# A minibinder against a Paenibacillus response regulatory domain

The binder covered a helical face of a response regulatory domain-containing protein from Paenibacillus. Exposed leucines and aromatic rings ran along this surface, bordered by charged residues and a proline-containing loop.

Target sequence: MKAILIDDELLALSYLEFQLLKMDHSILEIISKLTNPYDAIELVKHTKVDIAFIDIELPEINGIELAERLLEYNPDLKVVFITANQEYAVESFDLNAIDYIVKPIRFERLSKTMHRISEVIPSM

Starting binder, 91 residues: MPRLTPEERKRAEYLKAFLIVYAISVAPEARAELAELGITEEDYAPYAGYDREDLAEFFRFAARRNGGLTPEEFYRRLVRELRELKRKARA

Co-folded model of the target and the binder:
Amino acid sequence: MKAILIDDELLALSYLEFQLLKMDHSILEIISKLTNPYDAIELVKHTKVDIAFIDIELPEINGIELAERLLEYNPDLKVVFITANQEYAVESFDLNAIDYIVKPIRFERLSKTMHRISEVIPSM
Amino acid sequence: MPRLTPEERKRAEYLKAFLIVYAISVAPEARAELAELGITEEDYAPYAGYDREDLAEFFRFAARRNGGLTPEEFYRRLVRELRELKRKARA
């Protein structure tokens, strides 16, 4: 399963990658870590991406709007939101996001997300 | 002397964040050196909710991925790079 990570903070991307790699990452292949939401849109236009981990609080365009745009090009894309702010939980349900994680990301919480992902995609 | 590019500014922010992680998790004595680099107590606030052992493991992971370095070797490389960027920004 091909994954992209989107967050405008480089440390946040590195930390999320670290937490994902602590798991059995035979399930996920992290193909890109992106700080620019428009680079994510270009990537999804031309590359099959199965799941996106999106920080909602991005400059210029919030992660909810980013997810909406990505879904236009890939309606089967699975989305996990990660944010410091709980205010967006309702909007994430409107997009049928797999999960909504409040920072700081903990291994045990992210493991629950990965279990949800494996249940939604039976071939996993 | 040119100002920092947007990429260099992001790099400087990244370096500062990793230095803070080191000082919180691996070597608290580094705080004095980070203060000399202009890292303030306000810069530590975003990390208050993080587990110290998770941050230490993260730092060690990053050091290994960046040339097979020990945490101290990686820290010193990050300090050196941040100092270089700060000098460039002042030129």
């Amino acid at each position: 399963m091909k994954a992209i990570l989107i967050d405008d903070e480089l440390l946040a991307l590195s930390y999320l990658e670290f937490q994902l790699l602590k798991m059995d990452h035979s399930i996920l292949e992290i193909i890109s870590k992106l700080t620019n939401p428009y680079d994510a849109i270009e990537l999804v236009k031309h590359t099959k991406v199965d799941i996106a981990f999106i920080d909602i609080e991005l400059p210029e365009i919030n992660g909810i709007e980013l997810a909406e745009r990505l879904l236009e090009y890939n309606p089967d894309l699975k989305v996990v939101f990660i944010t410091a702010n709980q205010e967006y939980a309702v909007e994430s349900f409107d997009l049928n996001a797999i999960d909504y994680i409040v920072k700081p990301i903990r291994f045990e919480r992210l493991s629950k997300t990965m279990h949800r992902i494996s249940e939604v995609i039976p071939s996993m | 002397m040119p100002r920092l590019t947007p990429e260099e500014r992001k790099r400087a922010e990244y370096l500062k964040a990793f230095l803070i992680v080191y000082a919180i998790s691996v070597a608290p004595e580094a705080r004095a050196e980070l203060a000399e680099l202009g890292i303030t107590e306000e810069d530590y606030a975003p990390y208050a909710g993080y587990d110290r052992e998770d941050l230490a493991e993260f730092f060690r992971f990053a050091a290994r991925r960046n040339g097979g370095l020990t945490p101290e070797e990686f820290y010193r490389r990050l300090v050196r790079e941040l100092r270089e960027l700060k000098r460039k920004a002042r030129a």

All structures and changes in binding described here were computed, not measured. Each step applied script-chosen substitutions to the baseline, the best design so far.

At the start, binder helix 1 lay over target L10 and L11. Helix 4 followed the target helix from L11 to K22, and a binder loop reached target P104 and R106.

## The aromatic side chains

In step 1, the F18H, Y50I and F61L variant was predicted to perform far worse than the baseline. Binder F18 had rested on target L11, Y50 on target Y15 and P104, and F61 on target F18 and L21. Shrinking these side chains may have removed too much hydrophobic surface, but no reliable bound structure emerged to show it.

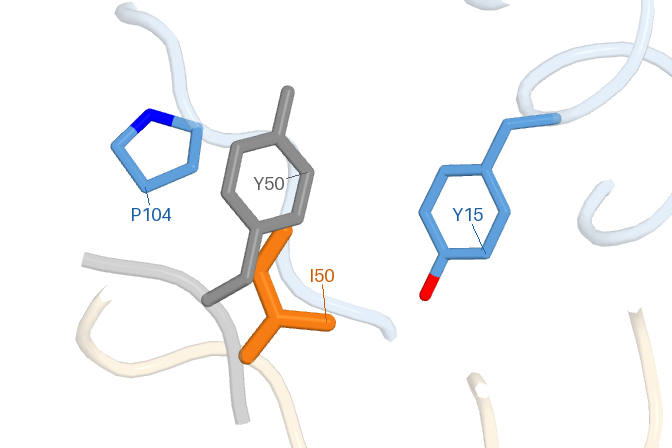
Binder Y50I beside target Y15 and P104, with the old side chain gray, the new one orange and target residues blue. Dashes in these pictures mark polar contacts in a single prediction; the description keeps to bonds found in a majority of the models.

Given A17V, F18V and F61V in step 2, the binder was expected to bind far worse. Binder A17 and F18 had both met target L11, and the variant could not be placed with any certainty. Valine favors helices less than alanine and lacks phenylalanine's reach, so both folding and packing may have suffered.

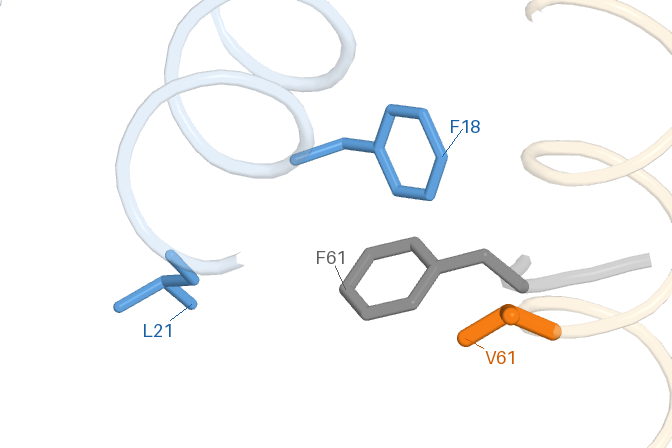
Binder F61V beside target F18 and L21.

## The target's leucine pair and its surroundings

The Y14W, D51N and E57M form in step 3 performed worse than the baseline in the prediction. Binder W14 kept target L10 but lost tyrosine's packing against L11 and hydrogen bond to S14. M57 still met target F18 but could not form the salt bridge to K22, while N51 remained marginal to target R106. Either set of losses could explain the decline.

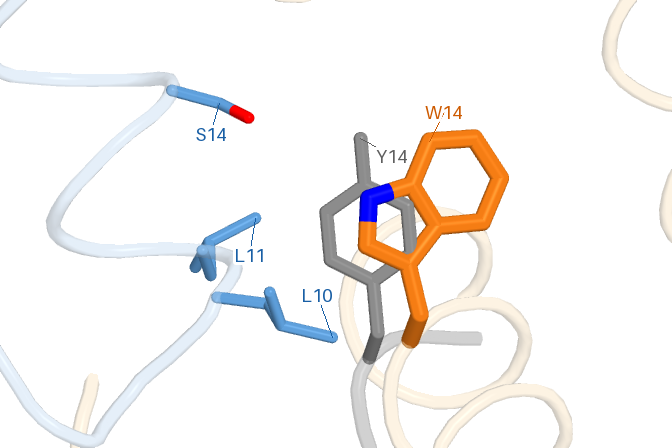
Binder Y14W with target L10, L11 and S14.

Once V21I and Y50F were made in step 4, the modelled grip was looser than the baseline's. Binder I21, like valine, only grazed target L11, and F50 held target P104 but left Y15. Binder Y47 also lost its packing against target L11, and G49 its backbone hydrogen bond to target R106, suggesting that the loop had settled differently.

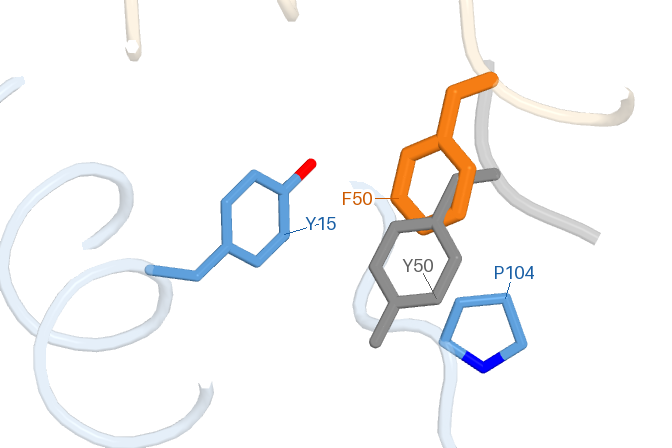
Binder Y50F with target Y15 and P104.

For F18Y and Y47H in step 5, the predicted verdict was worsened binding. Binder Y18 still lay against target L11, but the smaller, more polar H47 hardly reached it. Poorer cover of that leucine was a plausible cause, although the added hydroxyl at position 18 could also have carried a cost.

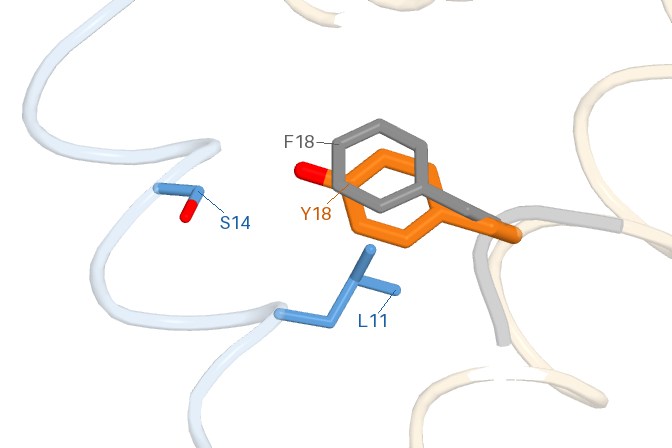
Binder F18Y near target L11 and S14.

Following K10R, Y14E and F18I in step 6, computed binding was weaker. Binder R10 kept target L10, as did E14, which nevertheless lost target L11 and S14. I18 scarcely reached L11 either. New packing between binder L55 and target Y15 apparently did not make up for uncovering the leucine.

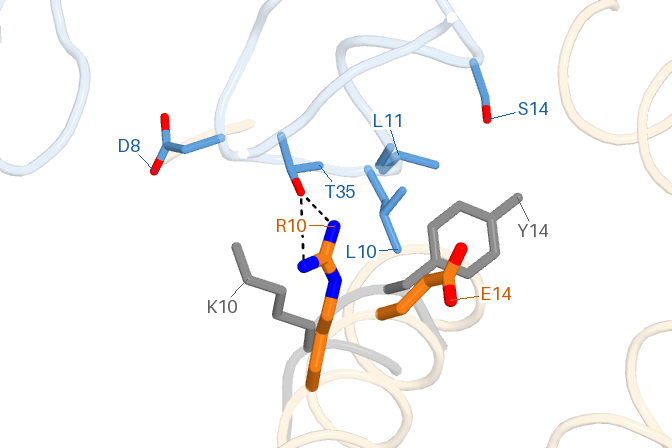
Binder Y14E and K10R with target D8, L10, L11, S14 and T35.

In step 7, the A17P, E57D and F58Q variant was predicted to perform far worse than the baseline. No dependable placement was found, leaving only likely causes. Proline can disrupt a helix, aspartate shortened the reach toward target K22, and glutamine replaced a ring that had spanned target L11, S14, Y15 and F18.

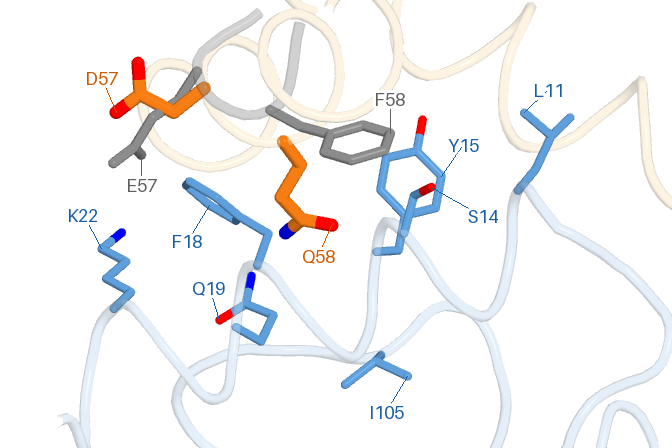
Binder F58Q and E57D with target residues including L11, Y15, F18 and K22.

With K10Y and Y14L in step 8, the binder was expected to bind far worse. Both original residues had leaned on target L10, and binder Y14 had also reached target L11 and S14. Leucine may have been too short for that role, but the variant's position was too uncertain to tell.

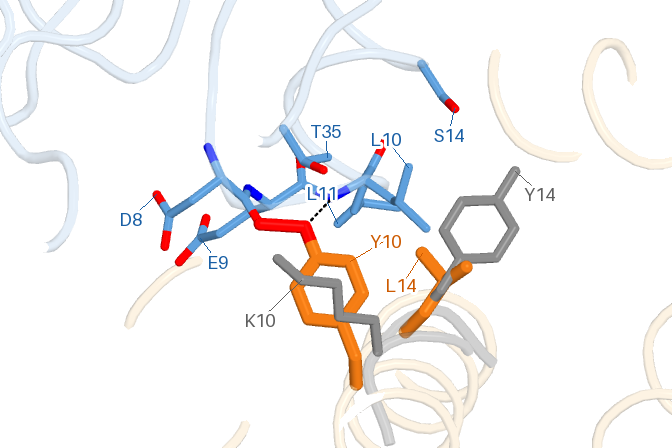
Binder K10Y and Y14L with target residues including L10, L11, S14 and T35.

The Y14F and E57K form in step 9 fared worse than the baseline in the prediction. Binder F14 kept target L10 and L11 but had no hydroxyl for S14. K57 stayed against target F18 but lost the salt bridge, now carrying the same charge as target K22. These changes seemingly outweighed new hydrogen bonds from binder D54 to target Y15 and Q19.

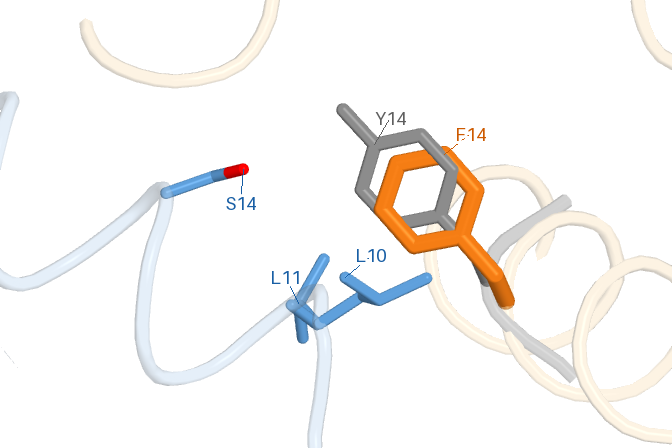
Binder Y14F with target L10, L11 and S14.

Once Y14F and L55I were made in step 10, the modelled grip loosened. This time binder F14 retained only target L10, and I55, like leucine, merely brushed target Y15. Binder V21 gained packing against target L11, while G49 lost its bond to target R106. The repeated decline suggested a preference for tyrosine at position 14, though Y14F was never tried alone.

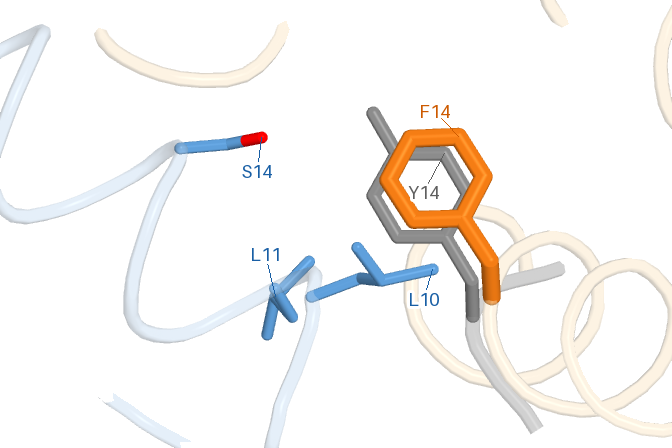
Binder Y14F beside target L10, L11 and S14.

## Around target Y15 and the neighboring loop

For F18M and D54E in step 11, the predicted verdict was improved binding, and this design became the baseline. Flexible, nonpolar M18 preserved the contact with target L11. Binder D54 had only skimmed the surface, whereas E54, a methylene longer, hydrogen-bonded to target Y15, Q19 and the backbone of F107. Binder L55 also settled against target Y15. The added reach was a plausible explanation, but neither substitution was isolated.

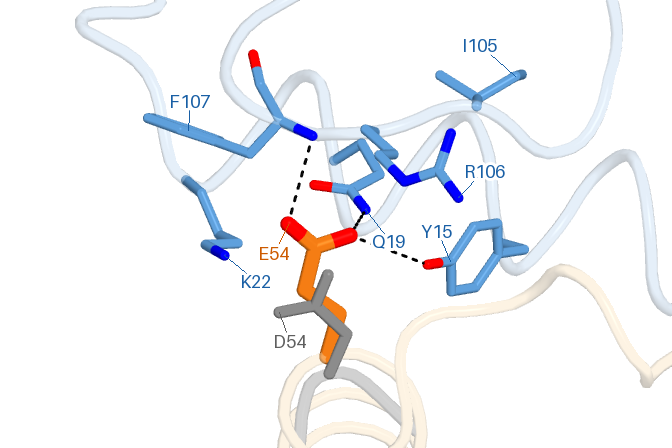
Binder D54E with target residues including Y15, Q19 and F107.

Following K10E, A17P and Y50R in step 12, computed binding was far weaker. In the new baseline, binder K10 had hydrogen-bonded to the backbone of target D8; E10 instead lay against target L10 and T35. R50 traded packing against target Y15 and P104 for a hydrogen bond to Y15, and binder L55 lost that tyrosine. P17 still met target L11 but may have strained helix 1.

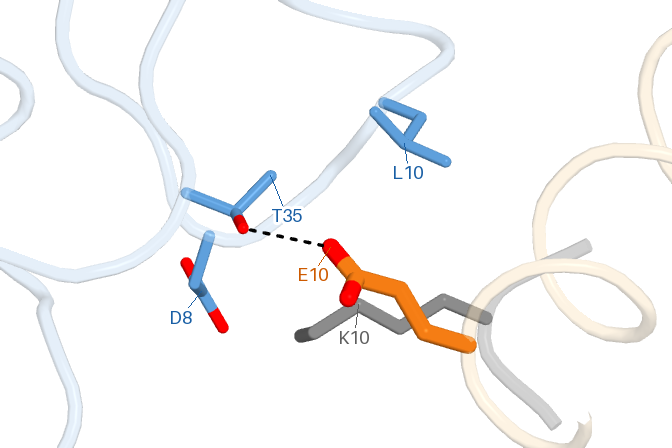
Binder K10E with target D8, L10 and T35.

In step 13, the Y14I, A17M and G49E variant was predicted to perform far worse than the baseline. The binder shifted, bringing I14 onto target E9, L11 and A12, M17 onto target Y15, and E49 onto target F107. Binder Y50 and E54 lost their contacts with target Y15, and F58 came off target L11. Extra bulk at position 17 may have helped force the move.

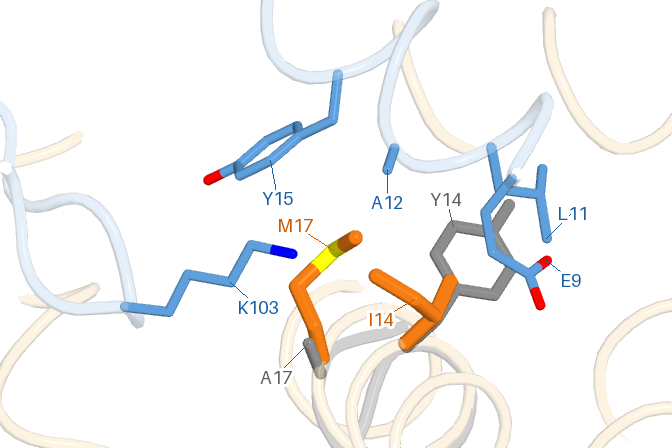
Binder Y14I and A17M with target E9, L11, A12, Y15 and K103, the old binder overlaid on the new pose.

## The edges of the interface and the approach to target L11

Given K10L, G49D and F61W in step 14, the binder was expected to bind better, and all three were carried into the baseline. Binder L10 exchanged the bond to target D8 for packing against target L10 and T35. D49 kept the backbone hydrogen bond to target R106 and added contact with P104. The broader W61 covered target E17 and F18 instead of F18 and L21. Fuller packing at the edges probably helped, though the credit could not be divided.

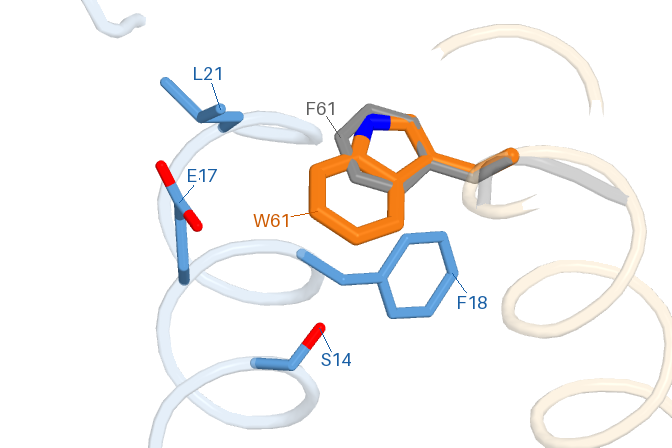
Binder F61W with target S14, E17, F18 and L21.

The M18E, D51E and E54I form in step 15 performed about on a par with the baseline in the prediction and was not kept. Binder E18 still met target L11. I54 gave up hydrogen bonds to target Q19 and F107 and rested on Y15, while E51 reached target R106 and took over the bond to the F107 backbone. That handover, with binder V21 and Y47 closing onto target L11, may have balanced the losses.

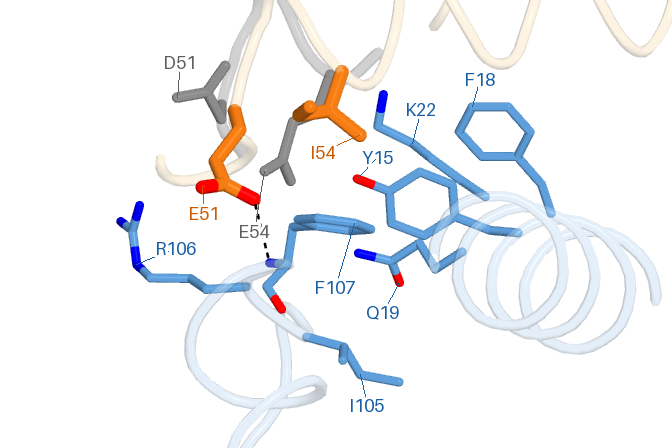
Binder E54I and D51E with target residues including Y15, Q19, R106 and F107.

Once A17L, V21W and Y47W were made in step 16, the modelled grip was far looser than the baseline's. Binder L17 kept target L11, W21 gained target L11 and Y15, and W47 made no consistent contact where tyrosine's had already been slight. These contacts did not explain so large a decline, although crowding was possible.

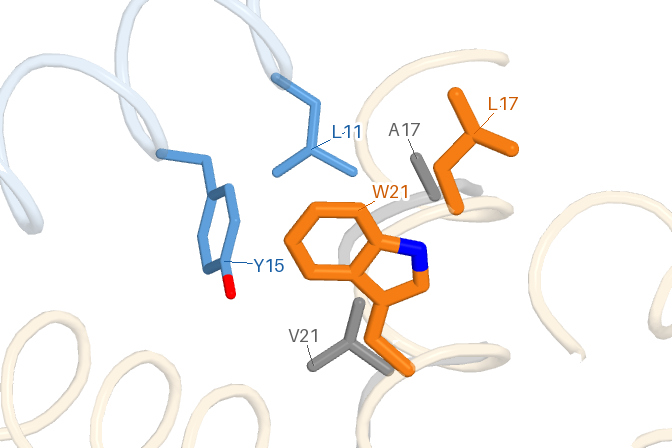
Binder V21W and A17L with target L11 and Y15.

## The whole interface

The best design came from step 14 and carried K10L, F18M, G49D, D54E and F61W. It was predicted to bind far better than the start, through a confidently modelled interface.

Final binder: MPRLTPEERLRAEYLKAMLIVYAISVAPEARAELAELGITEEDYAPYADYDREELAEFFRWAARRNGGLTPEEFYRRLVRELRELKRKARA

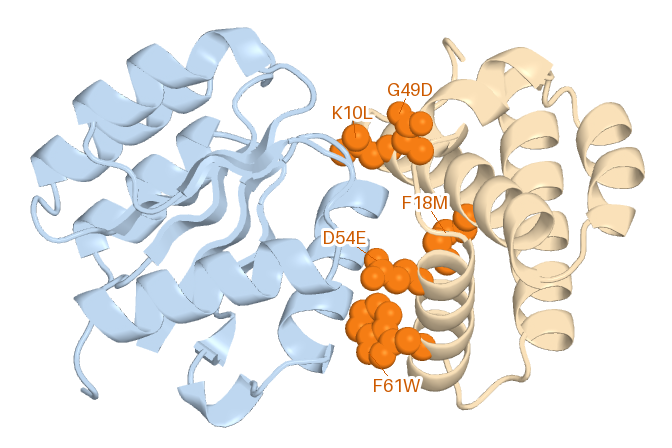
The final complex, with the target pale blue, the binder pale orange and side chains changed from the start as orange spheres.

The predictions favored hydrophobic cover for target L10 and L11, supplied by binder L10, Y14, a small A17 and M18. Tyrosine remained the choice at position 14, although its bond to target S14 was absent from the final model. Aromatic residues suited the rest of the face: binder F58 at the center, Y50 over target Y15 and P104, and W61 over target E17 and F18. Binder L55 added further cover for target Y15.

Around that patch, the favored design paired binder E57 with target K22, binder R65 with target E17, and binder D49 with target R106 through a backbone hydrogen bond. It also had a glutamate reaching the target F107 backbone, a role that either position 54 or 51 could fill.

With the caution that every substitution came with others, the predictions argued against proline or bulk at binder position 17, replacing Y14 or Y50, shrinking the aromatic side chains at 58 and 61, and removing the negative charge at 57.